User: The target is a bacterial VOC family protein.

Target sequence: MRILEHCFRVHADPDHFDEAIAFYEALQGVACARRLTIAETGVRVARIGGVLLLSGTEEQLAPARPVAAIFYVDALDEAAAWLTARGAGILRAPRAVTGGANLLARHPDGLVVEYFEAASARRQGQSS

Starting minibinder: DPFDVKAYKREFKKILKKAKSDFLKKLIRKALAELDEVEKAGEITDEQEASLRGLINGIEDWKTAEEMKEEEENN

Folding the sequences together gives this model.
């Protein structure tokens, strides 16, 4: 498996979503690439360079708060096996999500990380 | 077969009995109502499937977060 890219997870309350986006755009010198609202939970999401920003009330964000980062991988089941072999815990097993699949892991040092495999990522081998 | 409606209903009723958060209870009740609509209709639209997928994932994420907190408090 390969780590294709990663983002820090950042959280903001509802009143500070746009301010946080502007801050991370200026900090990194890039425009926000993606923003959306998860209609079912009300959580708003923005990708700004190396930051994945989530915004919501404390209750809305409670499941997200422990998660420090997201790693994008080309083979999620291989990542799960690799992590387990090296003493990480799988907190939530691989599951289908919109656009791919994810899992949640706790690294041996306690860091909680989401691993995401986009459906298209399996075609992005080293040959490119 | 994108969803096993009866299995999800059984699981969510169990989680609802143990849920402590009003927000989690609200998510579960919304998911159960949408599952009832799908079961009554005998089919699922793309829009209903997307909505249910989001609710199911949100409920699972909430459950995982509660389990992590309980483990930390017990250790």
């Amino acid at each position: 498996m390969r780590i294709l890219e990663h983002c820090f997870r950042v959280h903001a309350d509802p009143d500070h979503f746009d301010e946080a986006i502007a801050f991370y755009e200026a900090l990194q010198g890039v425009a926000c690439a993606r923003r959306l609202t998860i209609a079912e939970t009300g959580v708003r999401v923005a990708r700004i360079g190396g930051v994945l920003l989530l915004s919501g009330t404390e209750e809305q964000l409670a499941p997200a708060r422990p998660v420090a980062a997201i790693f994008y991988v080309d083979a999620l089941d291989e990542a799960a096996a690799w992590l387990t072999a090296r003493g990480a815990g799988i907190l939530r097993a691989p599951r289908a999500v919109t656009g791919g699949a994810n899992l949640l892991a706790r690294h041996p040092d306690g860091l909680v990380v989401e691993y995401f495999e986009a459906a298209s990522a399996r075609r992005q081998g080293q040959s490119s | 077969d994108p969803f096993d409606v009866k299995a999800y209903k059984r699981e969510f009723k169990k989680i609802l009995k143990k849920a402590k958060s009003d927000f989690l209870k609200k998510l579960i009740r919304k998911a159960l109502a949408e599952l009832d609509e799908v079961e009554k209709a005998g089919e699922i639209t793309d829009e209903q499937e997307a909505s249910l997928r989001g609710l199911i994932n949100g409920i699972e994420d909430w459950k995982t977060a509660e389990e992590m907190k309980e483990e930390e408090e017990n250790n």

Reply: All structures and binding outcomes here are computed predictions, not measurements.

User: Is the binder with leucine in place of Glu34 and phenylalanine in place of Trp62 a weaker or stronger partner for the target?

Reply: Stronger, the predictions suggest, so it becomes the baseline. Position 34, in the binder's second helix, has no lasting target contact either way. In the third helix, Trp62 lies against target Glu59, Ala62 and Pro63; the smaller phenylalanine trades Ala62 for target Gln60. Binder Asp61 also gains contact with target Pro63, while binder Thr64 loses target Leu91. This variant alone cannot separate the two substitutions.

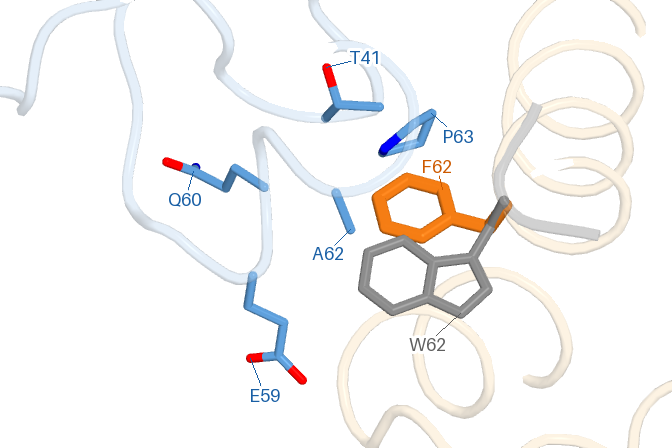
Phenylalanine (orange) in place of Trp62 (gray), with target residues including Glu59, Gln60 and Pro63 in blue. Dashes in these pictures mark polar contacts in a single prediction; the text counts only contacts that most of the models share.

User: In what direction, if any, would tyrosine in place of Asp61 move binding?

Reply: Sharply downward, by prediction; the baseline stays. Asp61, in the third helix, forms salt bridges with target Arg92 and Arg95. With tyrosine, no reliable binding arrangement emerges, probably because a bulky neutral ring cannot replace that charge pairing.

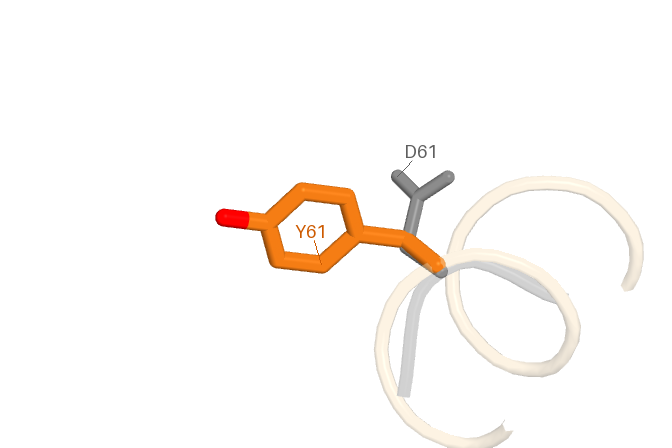
Tyrosine in place of the binder's Asp61.

User: Does the variant with asparagine in place of Leu55, aspartate in place of Glu60 and tryptophan in place of Asp61 lose affinity?

Reply: Yes, much predicted affinity is lost, and it is dropped. In the baseline, Leu55 rests against target Glu40, Glu60 pairs with target Arg95, and Asp61 with both arginines. The variant's placement is uncertain. Losing Asp61 could suffice, though the other substitutions may contribute.

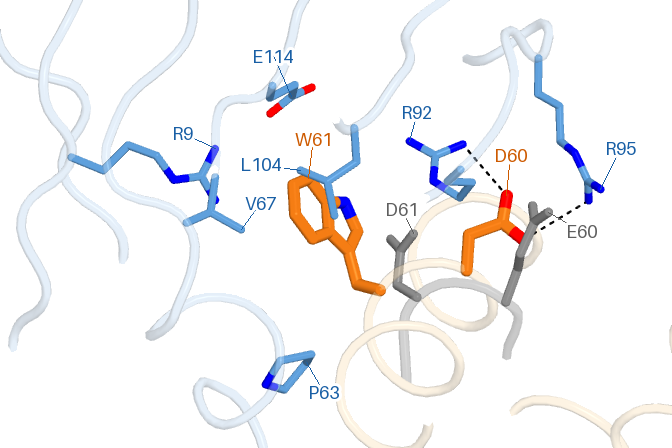
Tryptophan in place of Asp61 and aspartate in place of Glu60, with target Pro63, Arg92 and Arg95.

User: What is your best estimate: does valine in place of Phe62 strengthen, weaken or preserve binding?

Reply: It weakens it greatly, by this computed estimate, so Phe62 stays. The ring covers Glu59, Gln60 and Pro63 on a target helix, whereas the valine variant finds no dependable fit. A short, branched side chain probably cannot span that surface, and it suits the binder's helix less well.

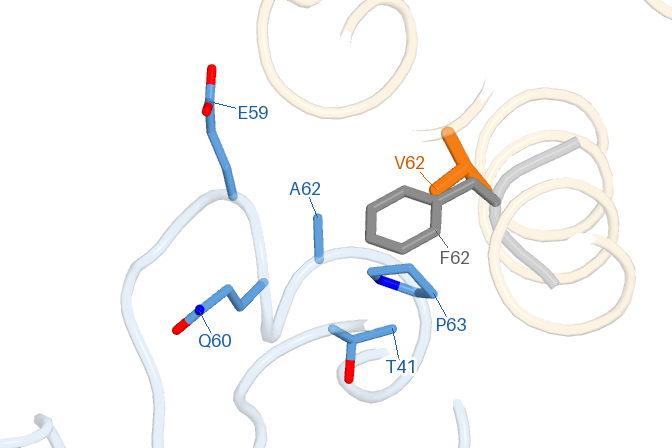
Valine in place of Phe62, with target Glu59, Gln60 and Pro63.

User: Do lysine in place of Asp22, tyrosine in place of Phe23 and tyrosine in place of Glu60 make a weaker or stronger partner?

Reply: Much weaker, as modelled, leaving the baseline unchanged. In the second helix, Lys22 lies against target Glu59 and makes a backbone hydrogen bond with it, where aspartate only grazes it. However, Tyr23 loses phenylalanine's contact with target Thr41, Tyr60 gives up target Arg92 and the salt bridge to Arg95, and binder Leu55 leaves target Glu40. Together, these losses seem to outweigh the gain.

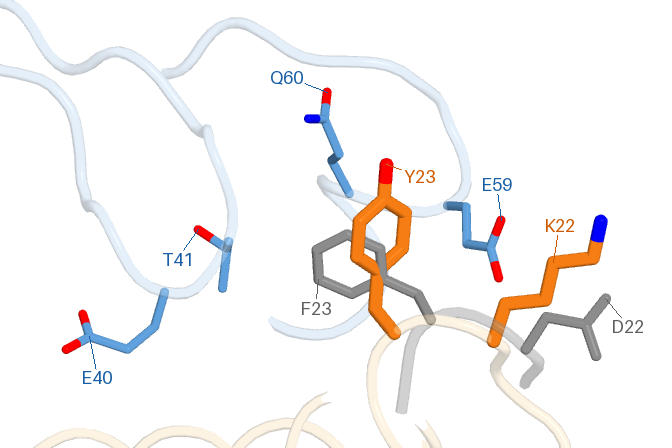
Tyrosine in place of Phe23 and lysine in place of Asp22, with target Glu40, Thr41, Glu59 and Gln60.

User: Which way, if any, would tryptophan in place of Phe62 move binding?

Reply: Downward, in the prediction, so phenylalanine remains. Tryptophan restores the original contact with target Ala62 at the expense of target Gln60. Because binder Leu34 is retained, this comparison isolates position 62, where the smaller ring apparently fits better.

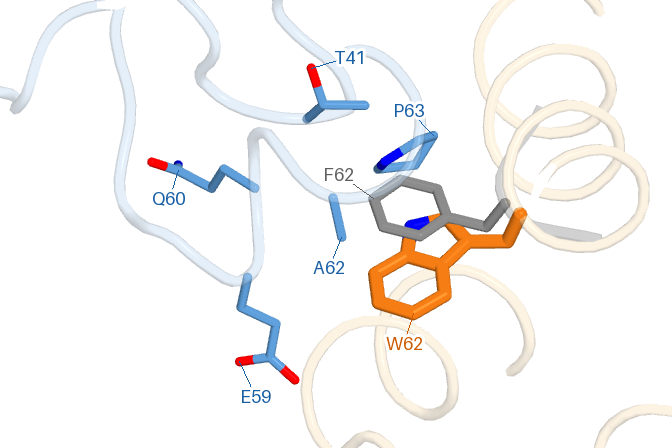
Tryptophan in place of Phe62, with target Glu59, Gln60, Ala62 and Pro63.

User: Is affinity lost with glutamine in place of Glu60, histidine in place of Phe62 and lysine in place of Ala65?

Reply: Yes, a large loss is predicted, and none is kept. The substitutions remove a charge facing target Arg95 and put more polar groups at two positions touching target Pro63. No trustworthy complex results, so their separate effects are unknown.

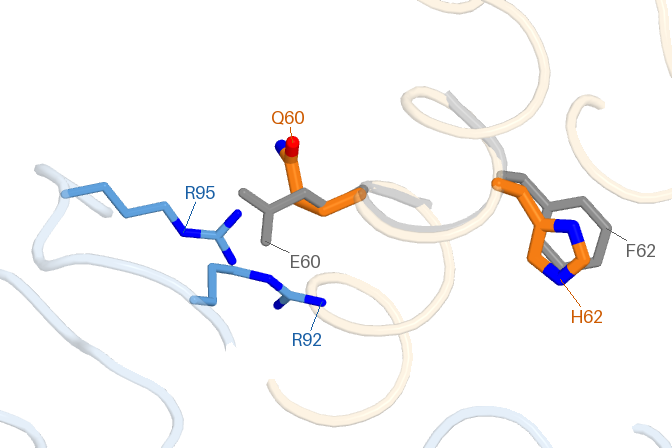
Histidine in place of Phe62 and glutamine in place of Glu60, with target Arg92 and Arg95.

User: Would you estimate that arginine in place of Ser21 and asparagine in place of Phe23 strengthen, weaken or preserve binding?

Reply: They are expected to weaken it severely; the baseline holds. Ser21, in a binder loop, only brushes target Glu59, while Phe23 sits against target Thr41, Glu59 and Gln60. The variant has no convincing position on the target. Losing the ring is a plausible cause, but arginine may also interfere.

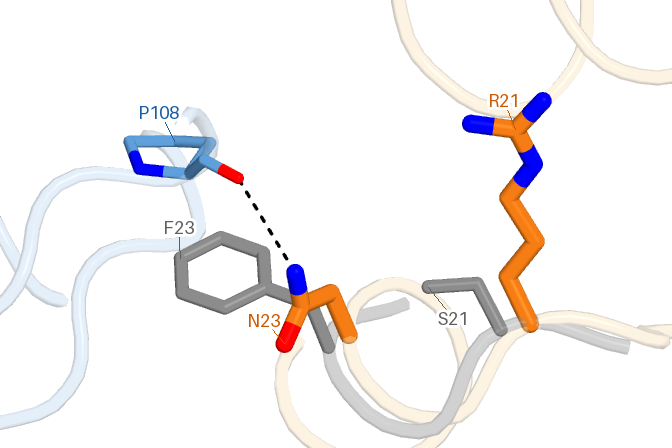
Asparagine in place of Phe23 and arginine in place of Ser21, with target Pro108.

User: Is the variant with arginine in place of Asp22, histidine in place of Ser51 and glutamine in place of Asn57 a weaker or stronger partner?

Reply: Far weaker, it appears from the prediction, and it is set aside. Asp22 and Ser51 lightly touch target Glu59 and Glu40, respectively, while Asn57 makes backbone-mediated hydrogen bonds with target Arg95 and Ala96. The new arrangement is too uncertain to single out a cause.

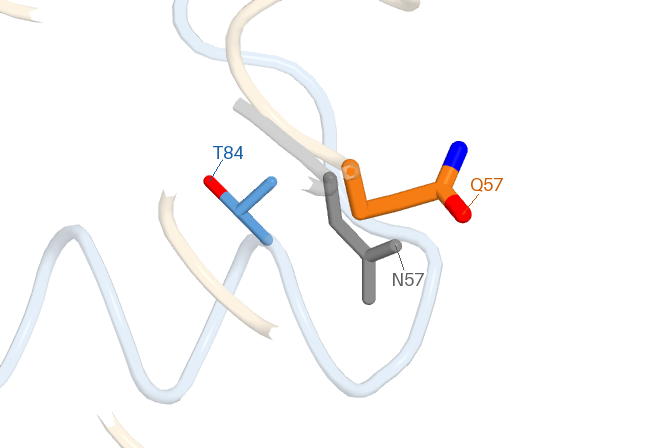
Glutamine in place of Asn57, with target Thr84.

User: In what direction, if any, would alanine in place of Gly58 move binding?

Reply: Upward, as computed, and Ala58 joins the baseline. Glycine has no stable target contact, while alanine just reaches target Thr41. So small a contact may not explain the gain; alanine could also steady the third helix, since it favors helices more than glycine does.

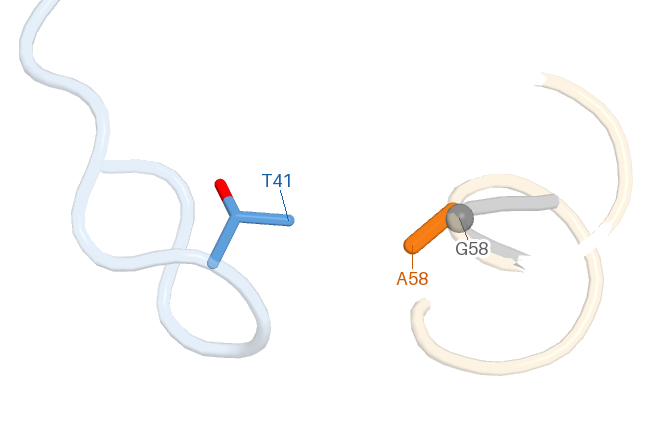
Alanine in place of Gly58, with target Thr41.

User: Does the variant with histidine in place of Leu24 and isoleucine in place of Asn57 lose affinity?

Reply: No, it gains predicted affinity, and both substitutions carry forward. Position 24, in the second helix, makes no consistent target contact with either residue. Ile57 keeps the backbone hydrogen bond to target Arg95 and shifts its packing from that arginine to target Val97. This hydrophobic pairing may help, though its effect is not isolated.

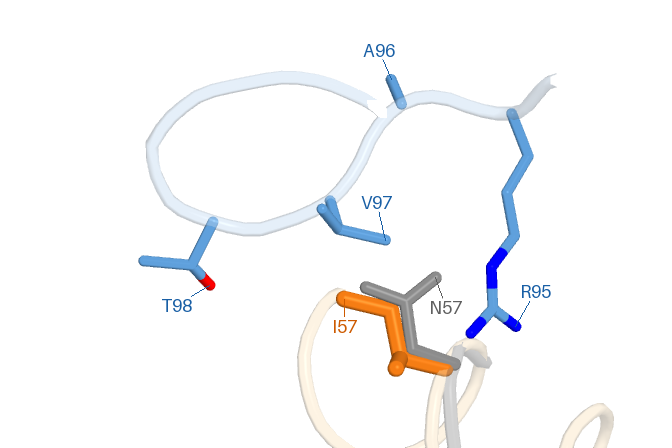
Isoleucine in place of Asn57, with target Arg95, Ala96, Val97 and Thr98.

User: By your best estimate, do aspartate in place of Ala58 and arginine in place of Glu71 strengthen, weaken or preserve binding?

Reply: They weaken predicted binding greatly, so neither is adopted. Ala58 skims target Thr41, and Glu71 skims target Arg106; the variant cannot be placed reliably. Aspartate may put a charge into a tight space, and arginine may repel target Arg106.

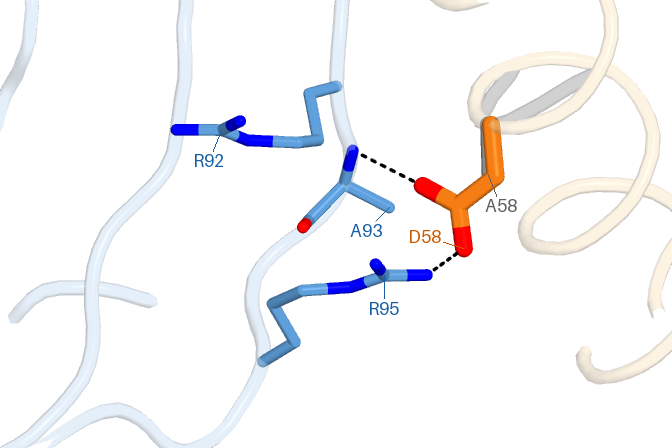
Aspartate in place of Ala58, with target Arg92, Ala93 and Arg95.

User: With threonine in place of Leu27 and aspartate in place of Met68, is the binder a weaker or stronger partner?

Reply: Much weaker, by prediction; the baseline stands. Leu27, in the second helix, grazes target Glu40 and Thr41. Met68, in the third, nestles among target Pro66, Leu91 and Val112. The variant lacks a credible docking position. Aspartate probably suits that hydrophobic patch poorly, though threonine may share responsibility.

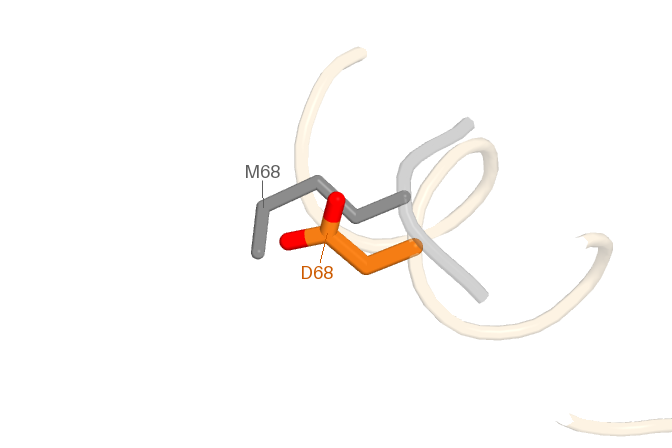
Aspartate in place of the binder's Met68.

User: Which way, if any, would asparagine in place of Tyr8, valine in place of Phe12 and lysine in place of Glu67 move binding?

Reply: Upward, as modelled, making this the baseline. Positions 8 and 12 lie in the first helix and position 67 in the third. None consistently touches the target before or after, so the contacts do not explain the gain.

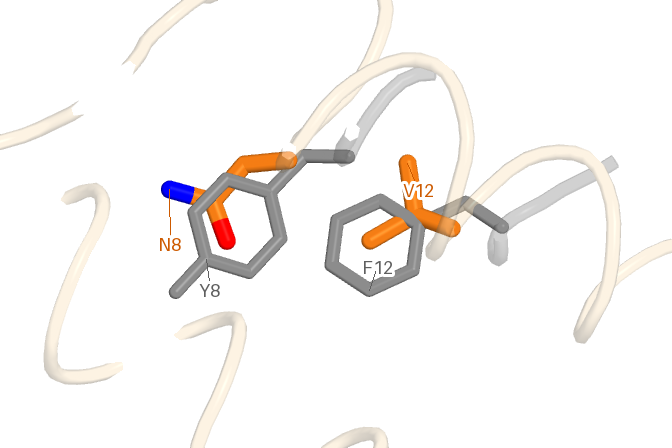
Asparagine in place of Tyr8 and valine in place of Phe12 in the binder.

User: Does the variant with lysine in place of Leu27 lose affinity?

Reply: Yes, computed affinity falls steeply, and Leu27 stays. Leucine has only marginal contact with target Glu40 and Thr41, yet lysine leaves no well-defined complex. Leucine may support the packing of the binder's own helices, a role that a charged side chain would fill poorly.

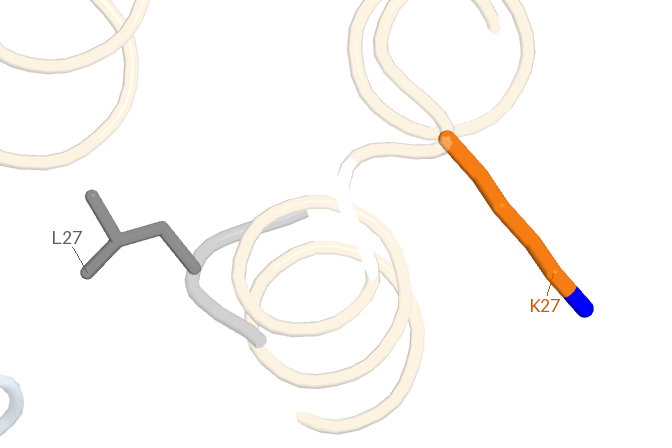
Lysine in place of the binder's Leu27.

User: Could you estimate whether tryptophan in place of Ile57 and valine in place of Thr64 strengthen, weaken or preserve binding?

Reply: They roughly preserve it, by this computed estimate, and the baseline is retained. Trp57 keeps isoleucine's contacts, adding packing against target Arg95 and Thr98 and a hydrogen bond to the backbone of target Ala96. Val64 keeps target Leu91 and adds Arg92. Here, broader contact brings no clear predicted benefit.

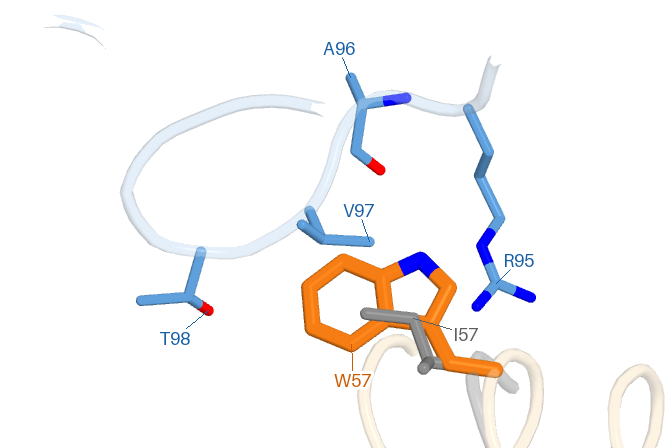
Tryptophan in place of Ile57, with target Arg95, Ala96, Val97 and Thr98.

User: Do glutamate in place of Asp1, phenylalanine in place of Ile57 and tyrosine in place of Phe62 give a weaker or stronger partner?

Reply: Weaker, the prediction suggests, so the baseline remains. The binder's first residue has no lasting target contact either way. Phe57 lies against target Arg95 and Val97 but loses the backbone hydrogen bond. Tyr62 keeps target Pro63 and exchanges packing against target Gln60 for hydrogen bonds to the target backbone at Glu59 and Gln60. These may not repay the lost interactions, though no substitution is isolated.

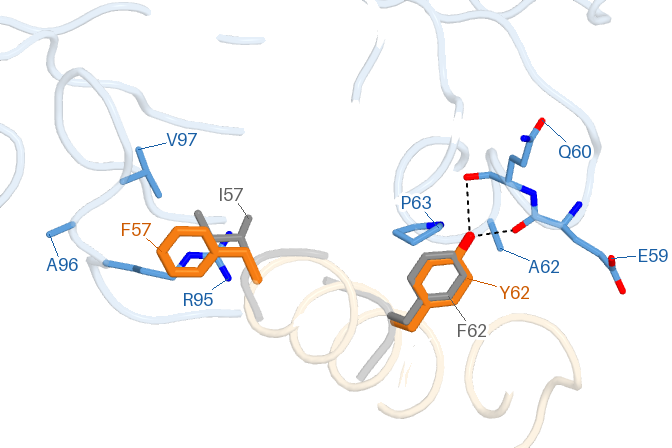
Tyrosine in place of Phe62 and phenylalanine in place of Ile57, with target Glu59, Gln60, Pro63, Arg95 and Val97.

User: Which design is best overall?

Reply: The current baseline, predicted to bind far better than the start. It carries Asn8, Val12, His24, Leu34, Ile57, Ala58, Phe62 and Lys67.

Final sequence: DPFDVKANKREVKKILKKAKSDFHKKLIRKALALLDEVEKAGEITDEQEASLRGLIIAIEDFKTAEKMKEEEENN

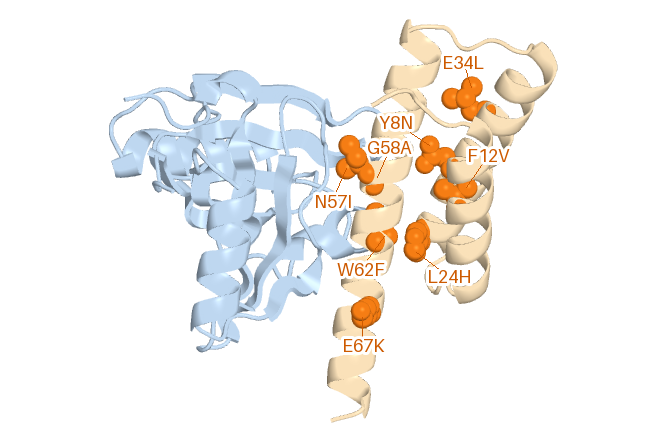
The final complex, with the target pale blue, the binder pale orange and side chains differing from the start as orange spheres.

User: What does this target want from a binder?

Reply: The predictions favor an interface carried mainly by the binder's third helix. Acidic Glu60 and Asp61 pair with target Arg95, and Asp61 also with target Arg92. Phenylalanine at position 62 meets target Gln60 and Pro63 and outperforms both valine and tryptophan, while alanine is preferred to glycine at 58.

Around these, the favored design uses mostly nonpolar side chains: Phe23 against target Thr41, Glu59 and Gln60, Leu55 against target Glu40, Ile57 against target Val97, Thr64 against target Leu91, Ala65 against target Pro63, and Met68 among target Pro66, Leu91 and Val112. Their individual requirements are less certain, because they change only in combination.

The predictions argue most directly against tyrosine at 61, lysine at 27, and a much smaller or larger side chain at 62. More tentatively, they discourage a small polar residue at 23 and added charges at 58, 65 or 68.